A binder for ferrous iron transport protein A, a small bacterial protein, faces a mixed chemical problem. The site considered here sets acidic and basic loop residues beside a tyrosine and aliphatic side chains, so a nanobody must pair charges and cover nonpolar surface within one small area. Every structure and binding outcome below is computed, not measured.

Target sequence: MYSLLANLRPGARGHVAAVDWDRMSLPEGRRLRELGLIEGANVELLHRGSLFLKDPLAVRVGRTTIIIRLAHAAAISIAEGAAA

Starting nanobody: QVQLVESGGGLVQAGGSLRLSCAASGSISNALNVGWYRQAPGKQREVVATSLSGGLTTYADSVKGRFTISRDNDKNTVDLQMNNLKPEDTADYYCRALFLSPGAGLIKYWGQGTQVTVSS

Folding the sequences together gives this model.
Amino acid sequence: MYSLLANLRPGARGHVAAVDWDRMSLPEGRRLRELGLIEGANVELLHRGSLFLKDPLAVRVGRTTIIIRLAHAAAISIAEGAAA
Amino acid sequence: QVQLVESGGGLVQAGGSLRLSCAASGSISNALNVGWYRQAPGKQREVVATSLSGGLTTYADSVKGRFTISRDNDKNTVDLQMNNLKPEDTADYYCRALFLSPGAGLIKYWGQGTQVTVSS
């Protein structure tokens, strides 16, 4: 089961299955790697900003909470419910 | 294998409109996304618009409100309607379909591109 981080509902958890680095500038890609949004990372969607815009997203990555734009969350594929 | 063929590019005056079409030879129903990218001379290729699994669409900030991506399931196409075109929209435009295969990772299919030139 794979979902985009951009499509998760609040409370959903999983791990990063793949990142579509073609959707990012070099500085953006480096920033995400520094924050740990790489294959294998554990993530949880905490909440979204505006329901109308669905932007930005608050995401827990390991032990850190980060804010990510919807466009970048669309680059990140999540294996939801690894136990399911 | 999926083959992607872009069409609809050309020369247009600033303020004008063009509609690009991306025709897929194979199924893209299982794609993570299908979208449009562009590359201007001397610049890196950038994402323009994407139709995501689950029906969501995303746009580059520079084209929001002017460009619309749409998919036609009957024709197996993904189109980009470009309105209020500006000279800075001049680029080669490429269609891409992205799949995630367990065990193989991300698999990318690119079209050969269609040139858009916007004259002032």
């Amino acid at each position: 089961m794979y979902s985009l981080l951009a499509n998760l509902r609040p409370g959903a958890r999983g791990h990063v299955a793949a990142v579509d680095w073609d959707r990012m500038s070099l500085p953006e890609g480096r920033r995400l790697r520094e924050l740990g949004l790489i294959e294998g990372a554990n993530v949880e969607l905490l909440h979204r900003g505006s329901l109308f815009l669905k932007d930005p997203l608050a995401v827990r990555v390991g032990r850190t909470t980060i804010i990510i734009r919807l466009a970048h969350a669309a680059a990140i594929s999540i294996a939801e419910g690894a136990a399911a | 294998q999926v083959q992607l063929v872009e069409s609809g590019g050309g020369l247009v005056q600033a303020g004008g409109s063009l509609r690009l079409s991306c025709a897929a030879s194979g199924s893209i129903s299982n794609a993570l996304n299908v979208g449009w990218y562009r590359q201007a001379p001397g610049k890196q290729r950038e994402v323009v618009a994407t139709s995501l699994s689950g029906g969501l669409t995303t746009y580059a900030d520079s084209v929001k409100g002017r460009f619309t991506i749409s998919r036609d399931n009957d024709k197996n196409t993904v189109d980009l309607q470009m309105n209020n075109l500006k000279p800075e929209d001049t680029a080669d435009y490429y269609c891409r379909a992205l799949f995630l295969s367990p065990g193989a990772g991300l698999i990318k299919y690119w079209g050969q591109g269609t040139q858009v030139t916007v004259s002032s």

Numbering runs sequentially along each chain, and residues belong to the nanobody unless assigned to the target. Each mutant is compared with the parent sequence, the best design up to that point.

## Position 108

In a word, the predicted effect of lysine 108 to leucine is unfavorable. Lys108, in CDR3, forms a salt bridge with target Asp22, which leucine cannot do. The mutant has no reliable pose, so the lost charge pair is only a likely explanation.

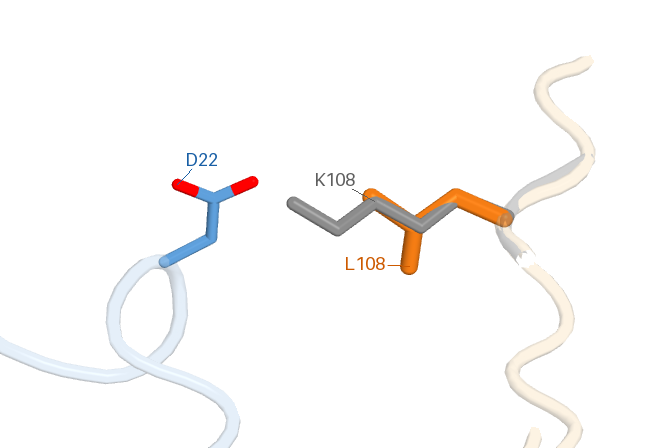
Lysine 108 to leucine near target Asp22, with the old side chain gray, the new one orange and target residues blue. In every panel, a dashed line is a polar contact in that particular model; the description keeps to bonds found in a majority of the models.

## Positions 54 and 58

Introduced together into CDR2, glycine 54 to histidine and threonine 58 to serine compromise predicted affinity. In the parent, Gly54 grazes target Asn7 and Thr58 hydrogen bonds to target Arg23. Histidine adds bulk, while serine keeps the hydroxyl but loses a methyl group. The mutant cannot be placed confidently, and either change could be responsible.

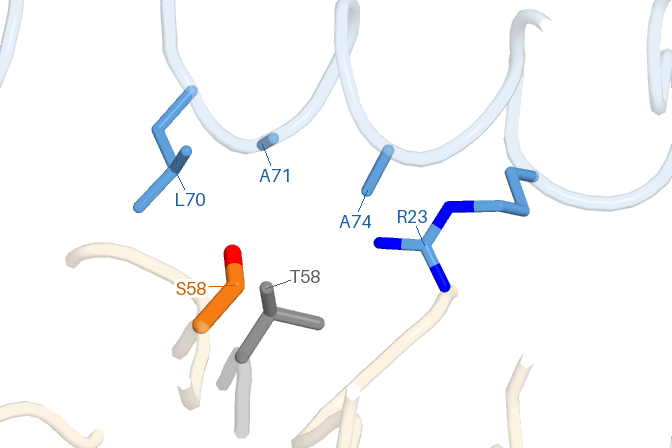
Threonine 58 to serine, with target Arg23, Leu70, Ala71 and Ala74.

## Positions 54 and 108

With glycine 54 to valine and lysine 108 to asparagine, the target is predicted to be engaged less well than by the parent. Again there is no trustworthy pose. Asparagine is polar but uncharged and cannot replace the salt bridge to target Asp22, although valine at a glycine position may also contribute.

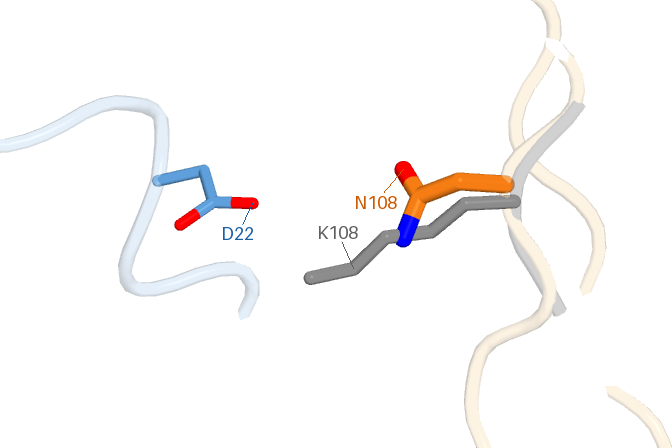
Lysine 108 to asparagine, with target Asp22.

## Positions 32 and 52

There is reason to expect that leucine 32 to phenylalanine with leucine 52 to valine makes binding neither stronger nor weaker. In CDR1, Phe32 rests against target Leu4 and Ser77, which leucine hardly reaches. In CDR2, the shorter Val52 keeps target Leu4 but loses target Ala74. Gain and loss may cancel, and the parent stays.

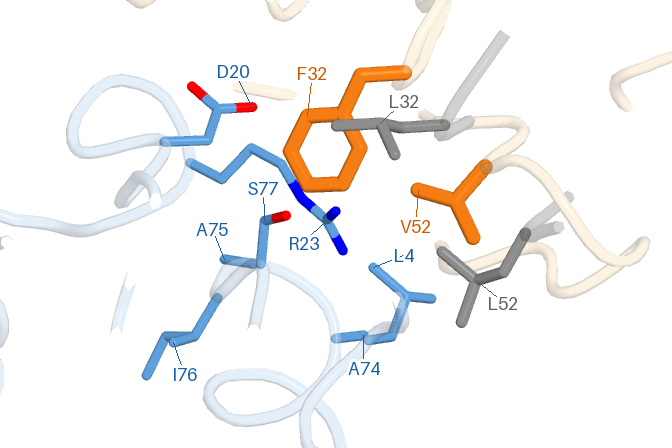
Leucine 32 to phenylalanine and leucine 52 to valine, with target Leu4, Ala74 and Ser77 among the neighbors.

## Position 32

For the leucine 32 to methionine mutant, predicted binding improves. Methionine turns glancing contacts with target Leu4 and Ser77 into close packing, plausibly because its unbranched chain reaches farther. This mutant becomes the parent sequence.

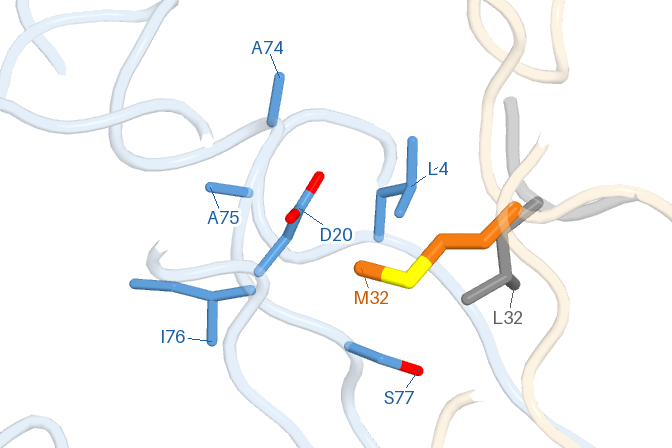
Leucine 32 to methionine, with target Leu4, Asp20 and Ala74 through Ser77.

## Position 33

With asparagine 33 changed to phenylalanine, predicted binding is far weaker than for the parent. Asn33, in CDR1, hydrogen bonds to target Asp20. A bulky ring with no hydrogen bond donor is probably a poor neighbor for that carboxylate, though the mutant gives no dependable pose to inspect.

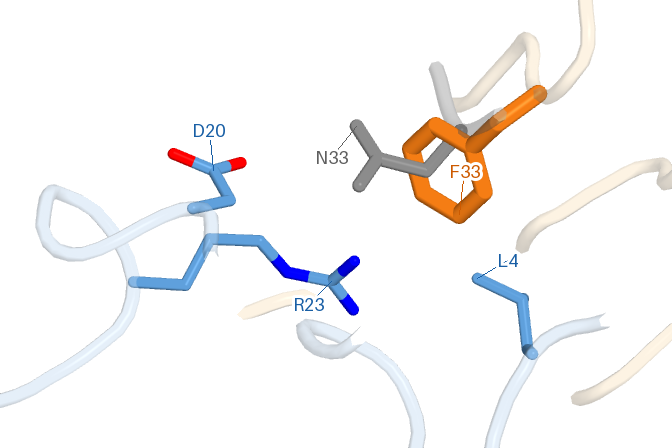
Asparagine 33 to phenylalanine, with target Leu4, Asp20 and Arg23.

## Position 106

The prediction for leucine 106 to proline is, in a word, neutral. Leu106 in CDR3 packs against target Ala18, whereas proline only brushes it. That contact appears to contribute little, and the parent keeps its leucine.

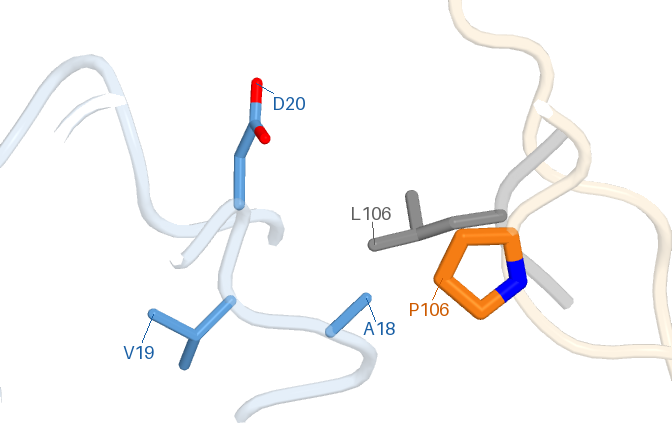
Leucine 106 to proline, with target Ala18, Val19 and Asp20.

## Positions 98 and 101

Introduced into CDR3, leucine 98 to alanine and serine 101 to asparagine improve predicted affinity. Ala98 largely withdraws from target Asp20, and neither residue at 101 makes a lasting contact. Leu106 shifts from target Ala18 to target Asp20, while Arg96 and Pro102 gain packing on target Asp22 and Tyr2, respectively. Less bulk may let the loop settle, but the mutations cannot be judged separately. Both enter the parent sequence.

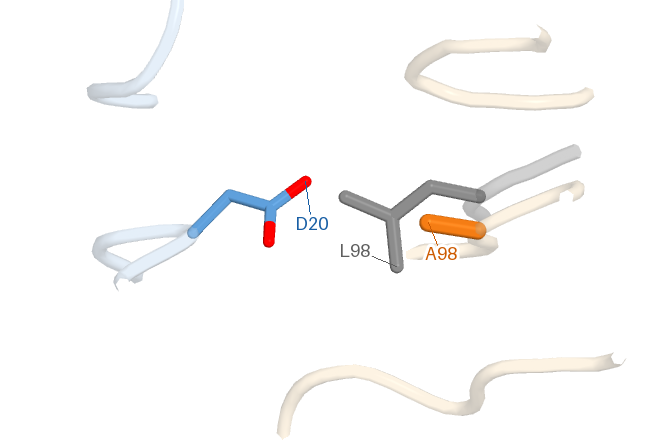
Leucine 98 to alanine, with target Asp20.

## Positions 50 and 52

With threonine 50 to tyrosine and leucine 52 to arginine, the modelled target is engaged far less well. In the parent, Thr50 hydrogen bonds to and lies against target Arg23, and Leu52 covers target Leu4 and Ala74. Tyrosine may crowd the first site, and arginine brings charge to the nonpolar second. No reliable pose emerges to distinguish these possibilities.

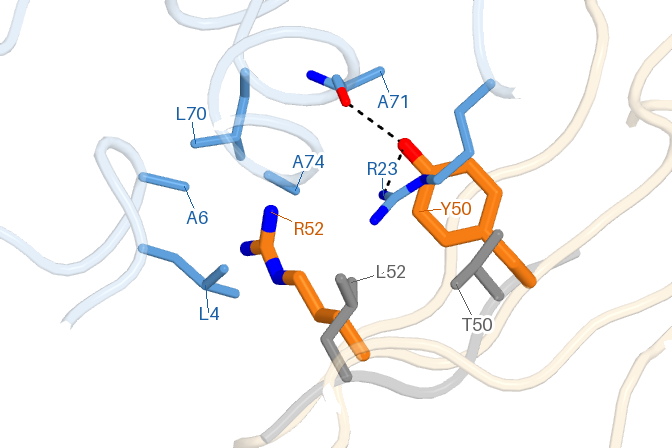
Threonine 50 to tyrosine and leucine 52 to arginine, with target Leu4, Arg23 and Ala74 among the neighbors.

## Position 105

There is reason to expect that glycine 105 to arginine strengthens binding. Neither residue contacts the target persistently, so the effect may work through the shape of CDR3. Pro102 exchanges packing on target Tyr2 for a backbone hydrogen bond, Thr58 gains target Ala71, and Met32 moves from target Ser77 to target Asp20. Arg105 is carried forward.

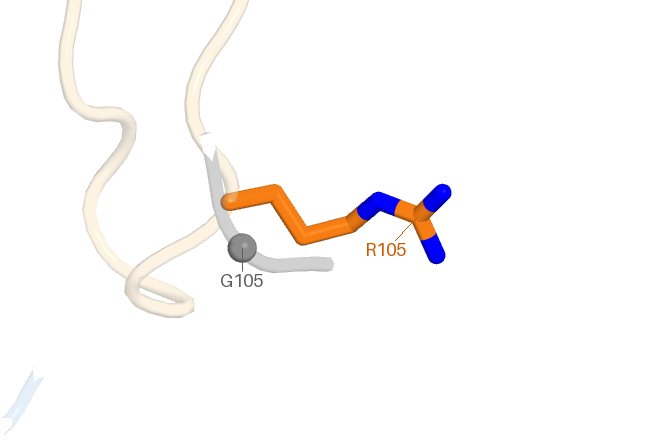
Glycine 105 to arginine, with no target residue close enough to be drawn.

## Positions 50 and 100

For the mutant combining threonine 50 to isoleucine with leucine 100 to proline, predicted binding deteriorates sharply. Ile50 still touches target Arg23 but has no hydroxyl for the hydrogen bond, and Thr58 and framework Val47 lose their contacts with that arginine too. Pro100 retains packing on target Tyr2. The disruption around the arginine is suggestive, but proline may share the responsibility.

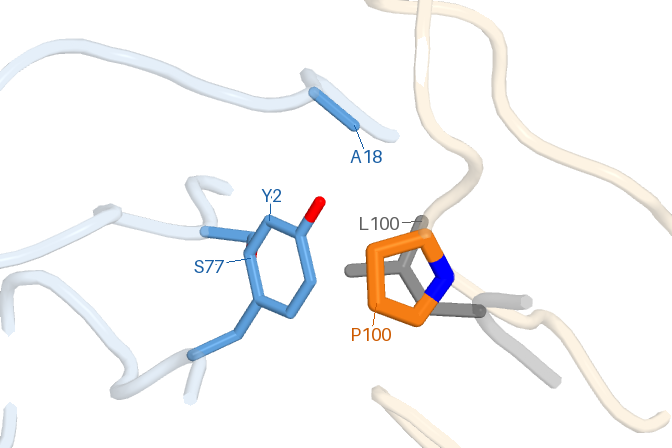
Leucine 100 to proline, with target Tyr2, Ala18 and Ser77.

## Position 104

With alanine 104 changed to leucine, predicted binding is weaker than for the parent. Ala104 in CDR3 fits against target Tyr2 and Ala17. Leucine keeps only the latter, and the backbone hydrogen bond from Pro102 to target Tyr2 disappears, suggesting that extra bulk displaces the loop.

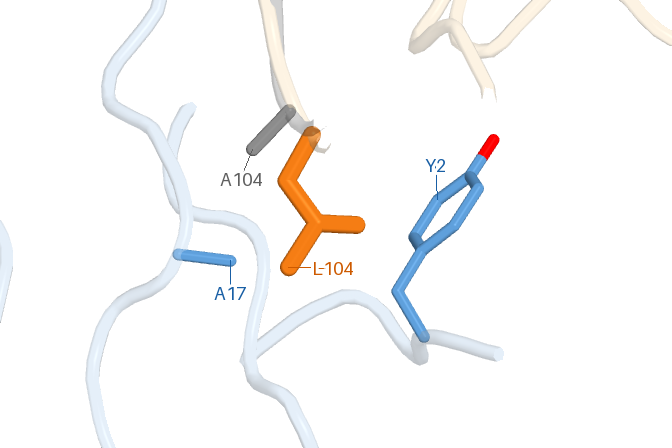
Alanine 104 to leucine, with target Tyr2 and Ala17.

## Position 102

For proline 102 to tryptophan, the predicted verdict is worse. The backbone hydrogen bond to target Tyr2 survives, but Ser53 loses its backbone bond to target Asn7 and Met32 leaves target Asp20. Replacing a rigid proline with a large ring may shift the whole nanobody.

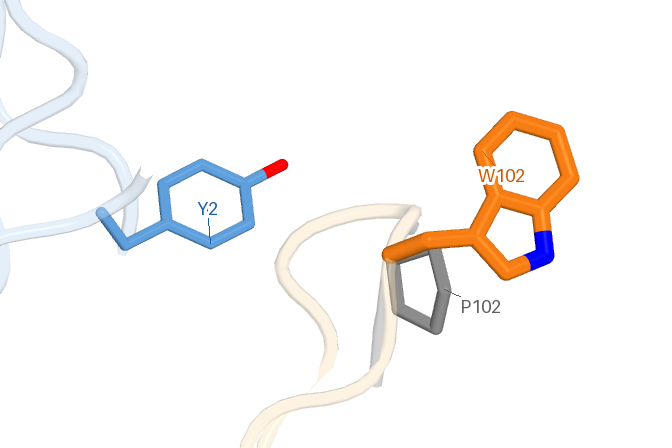
Proline 102 to tryptophan, with target Tyr2.

## Position 100

Introduced into CDR3, leucine 100 to tryptophan severely compromises predicted affinity. The ring lies on target Ala18 and Ser77 instead of target Tyr2. Met32 loses target Leu4 and Asp20, and the bond from Ser53 to target Asn7 breaks. Hydrophobicity alone seems insufficient without the right shape.

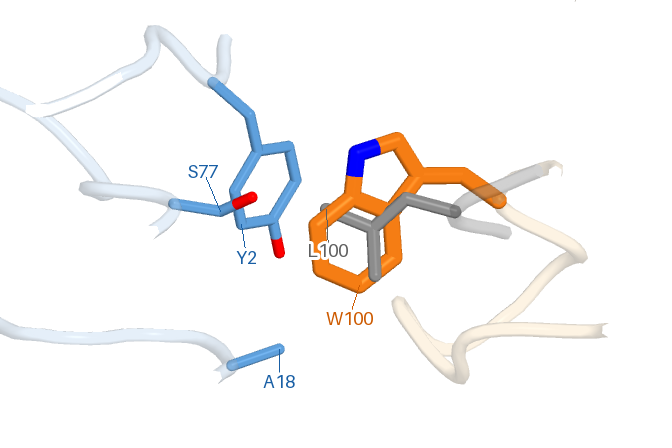
Leucine 100 to tryptophan, with target Tyr2, Ala18 and Ser77.

## Position 104 again

With alanine 104 changed to isoleucine, the target is predicted to be engaged far less well. Ile104 holds neither target Tyr2 nor target Ala17, and Met32 and Ser53 lose contacts as well. Isoleucine branches closer to the backbone than leucine does, which may make it still harder to fit where alanine sits.

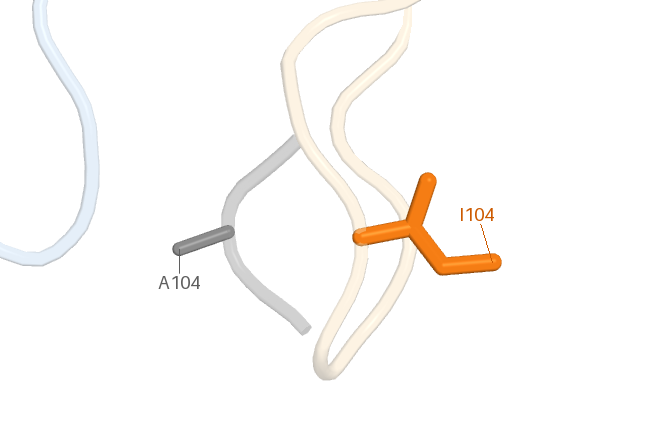
Alanine 104 to isoleucine, with the old binder laid onto the new pose and no target residue near enough to draw.

## Position 100 again

There is reason to expect that leucine 100 to serine makes binding much weaker. Serine hydrogen bonds to target Ser77 but gives up packing on target Tyr2, and the salt bridge between framework Asp61 and target Arg69 is lost. The new polar contact apparently cannot replace leucine's nonpolar fit.

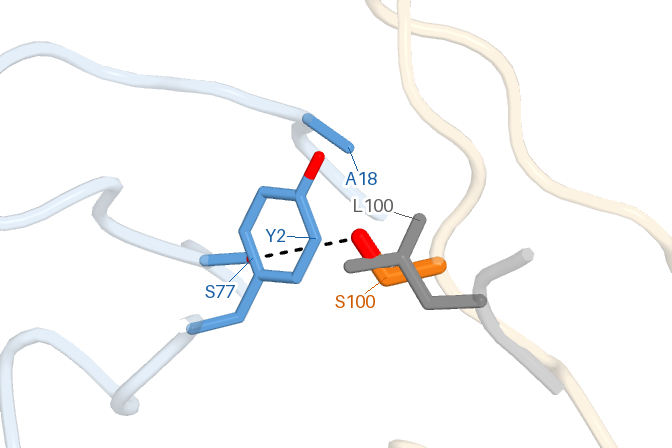
Leucine 100 to serine, with target Tyr2, Ala18 and Ser77.

## Positions 32 and 101

For the mutant combining methionine 32 to leucine with asparagine 101 to tyrosine, predicted binding improves. The restored Leu32 packs less than methionine, and Tyr101, like asparagine, only skims target Tyr2. However, the backbones of Gly103 and Ala104 now hydrogen bond to that target tyrosine, replacing the Pro102 bond and Ala104's packing on it. The loop's new seating may explain the gain, although neither mutation is isolated. Both are kept.

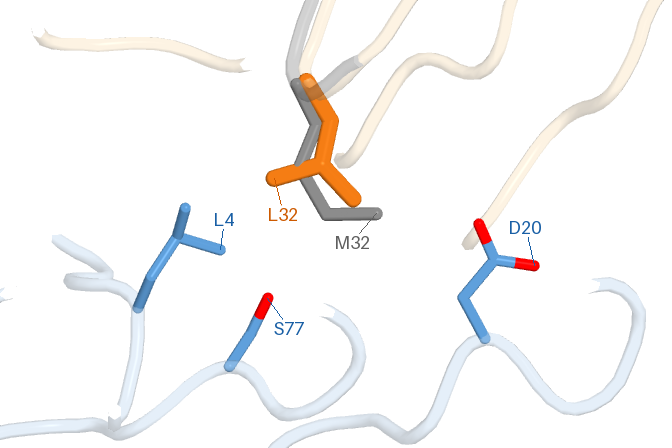
Methionine 32 to leucine, with target Leu4, Asp20 and Ser77.

## A return to position 100

With leucine 100 changed to arginine, predicted binding is far weaker than for the parent. Arginine preserves packing on target Tyr2 and Ala18, yet Gly103 and Ala104 lose their backbone bonds to that tyrosine, and Ala104 leaves target Ala17. Taken with the other substitutions here, this suggests that leucine helps position the loop as well as covering surface.

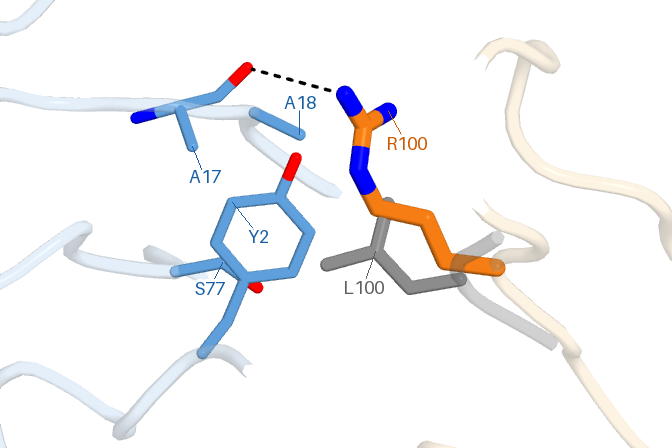
Leucine 100 to arginine, with target Tyr2, Ala17, Ala18 and Ser77.

## What the target asks of a binder

The best design carries leucine 98 to alanine, serine 101 to tyrosine and glycine 105 to arginine, with position 32 back at leucine. It has a confidently modelled interface and is predicted to bind far better than the starting nanobody.

Final sequence: QVQLVESGGGLVQAGGSLRLSCAASGSISNALNVGWYRQAPGKQREVVATSLSGGLTTYADSVKGRFTISRDNDKNTVDLQMNNLKPEDTADYYCRAAFLYPGARLIKYWGQGTQVTVSS

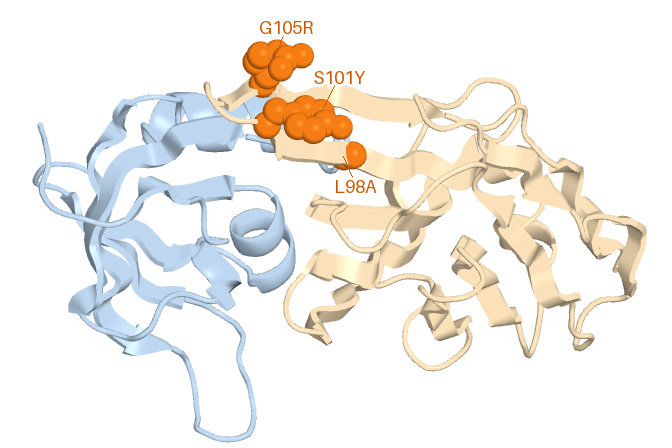
The final complex, with the target pale blue, the nanobody pale orange and side chains that differ from the start as orange spheres.

The predictions favor polar and positive partners for the target's acidic loop: Asn33 and Arg96 at target Asp20, and Arg96 and Lys108 at target Asp22. They favor keeping the small hydroxyl-bearing Thr50 and Thr58 at target Arg23 and the nonpolar Leu52 over target Leu4 and Ala74, though these were changed only in combination. Ser53 at target Asn7 and Asp61 at target Arg69 supply further polar contacts.

Around target Tyr2, Ala17 and Ala18, the predictions favor leucine at 100, proline at 102 and a small side chain at 104, with the CDR3 backbone hydrogen bonding to the tyrosine. Positions 32 and 106 appear more tolerant, and residues with little direct contact, such as 105, can still matter. The changes to avoid are removing the charge at 108, placing an aromatic ring at 33, enlarging 102 or 104, and exchanging Leu100 for something bulkier, polar or charged.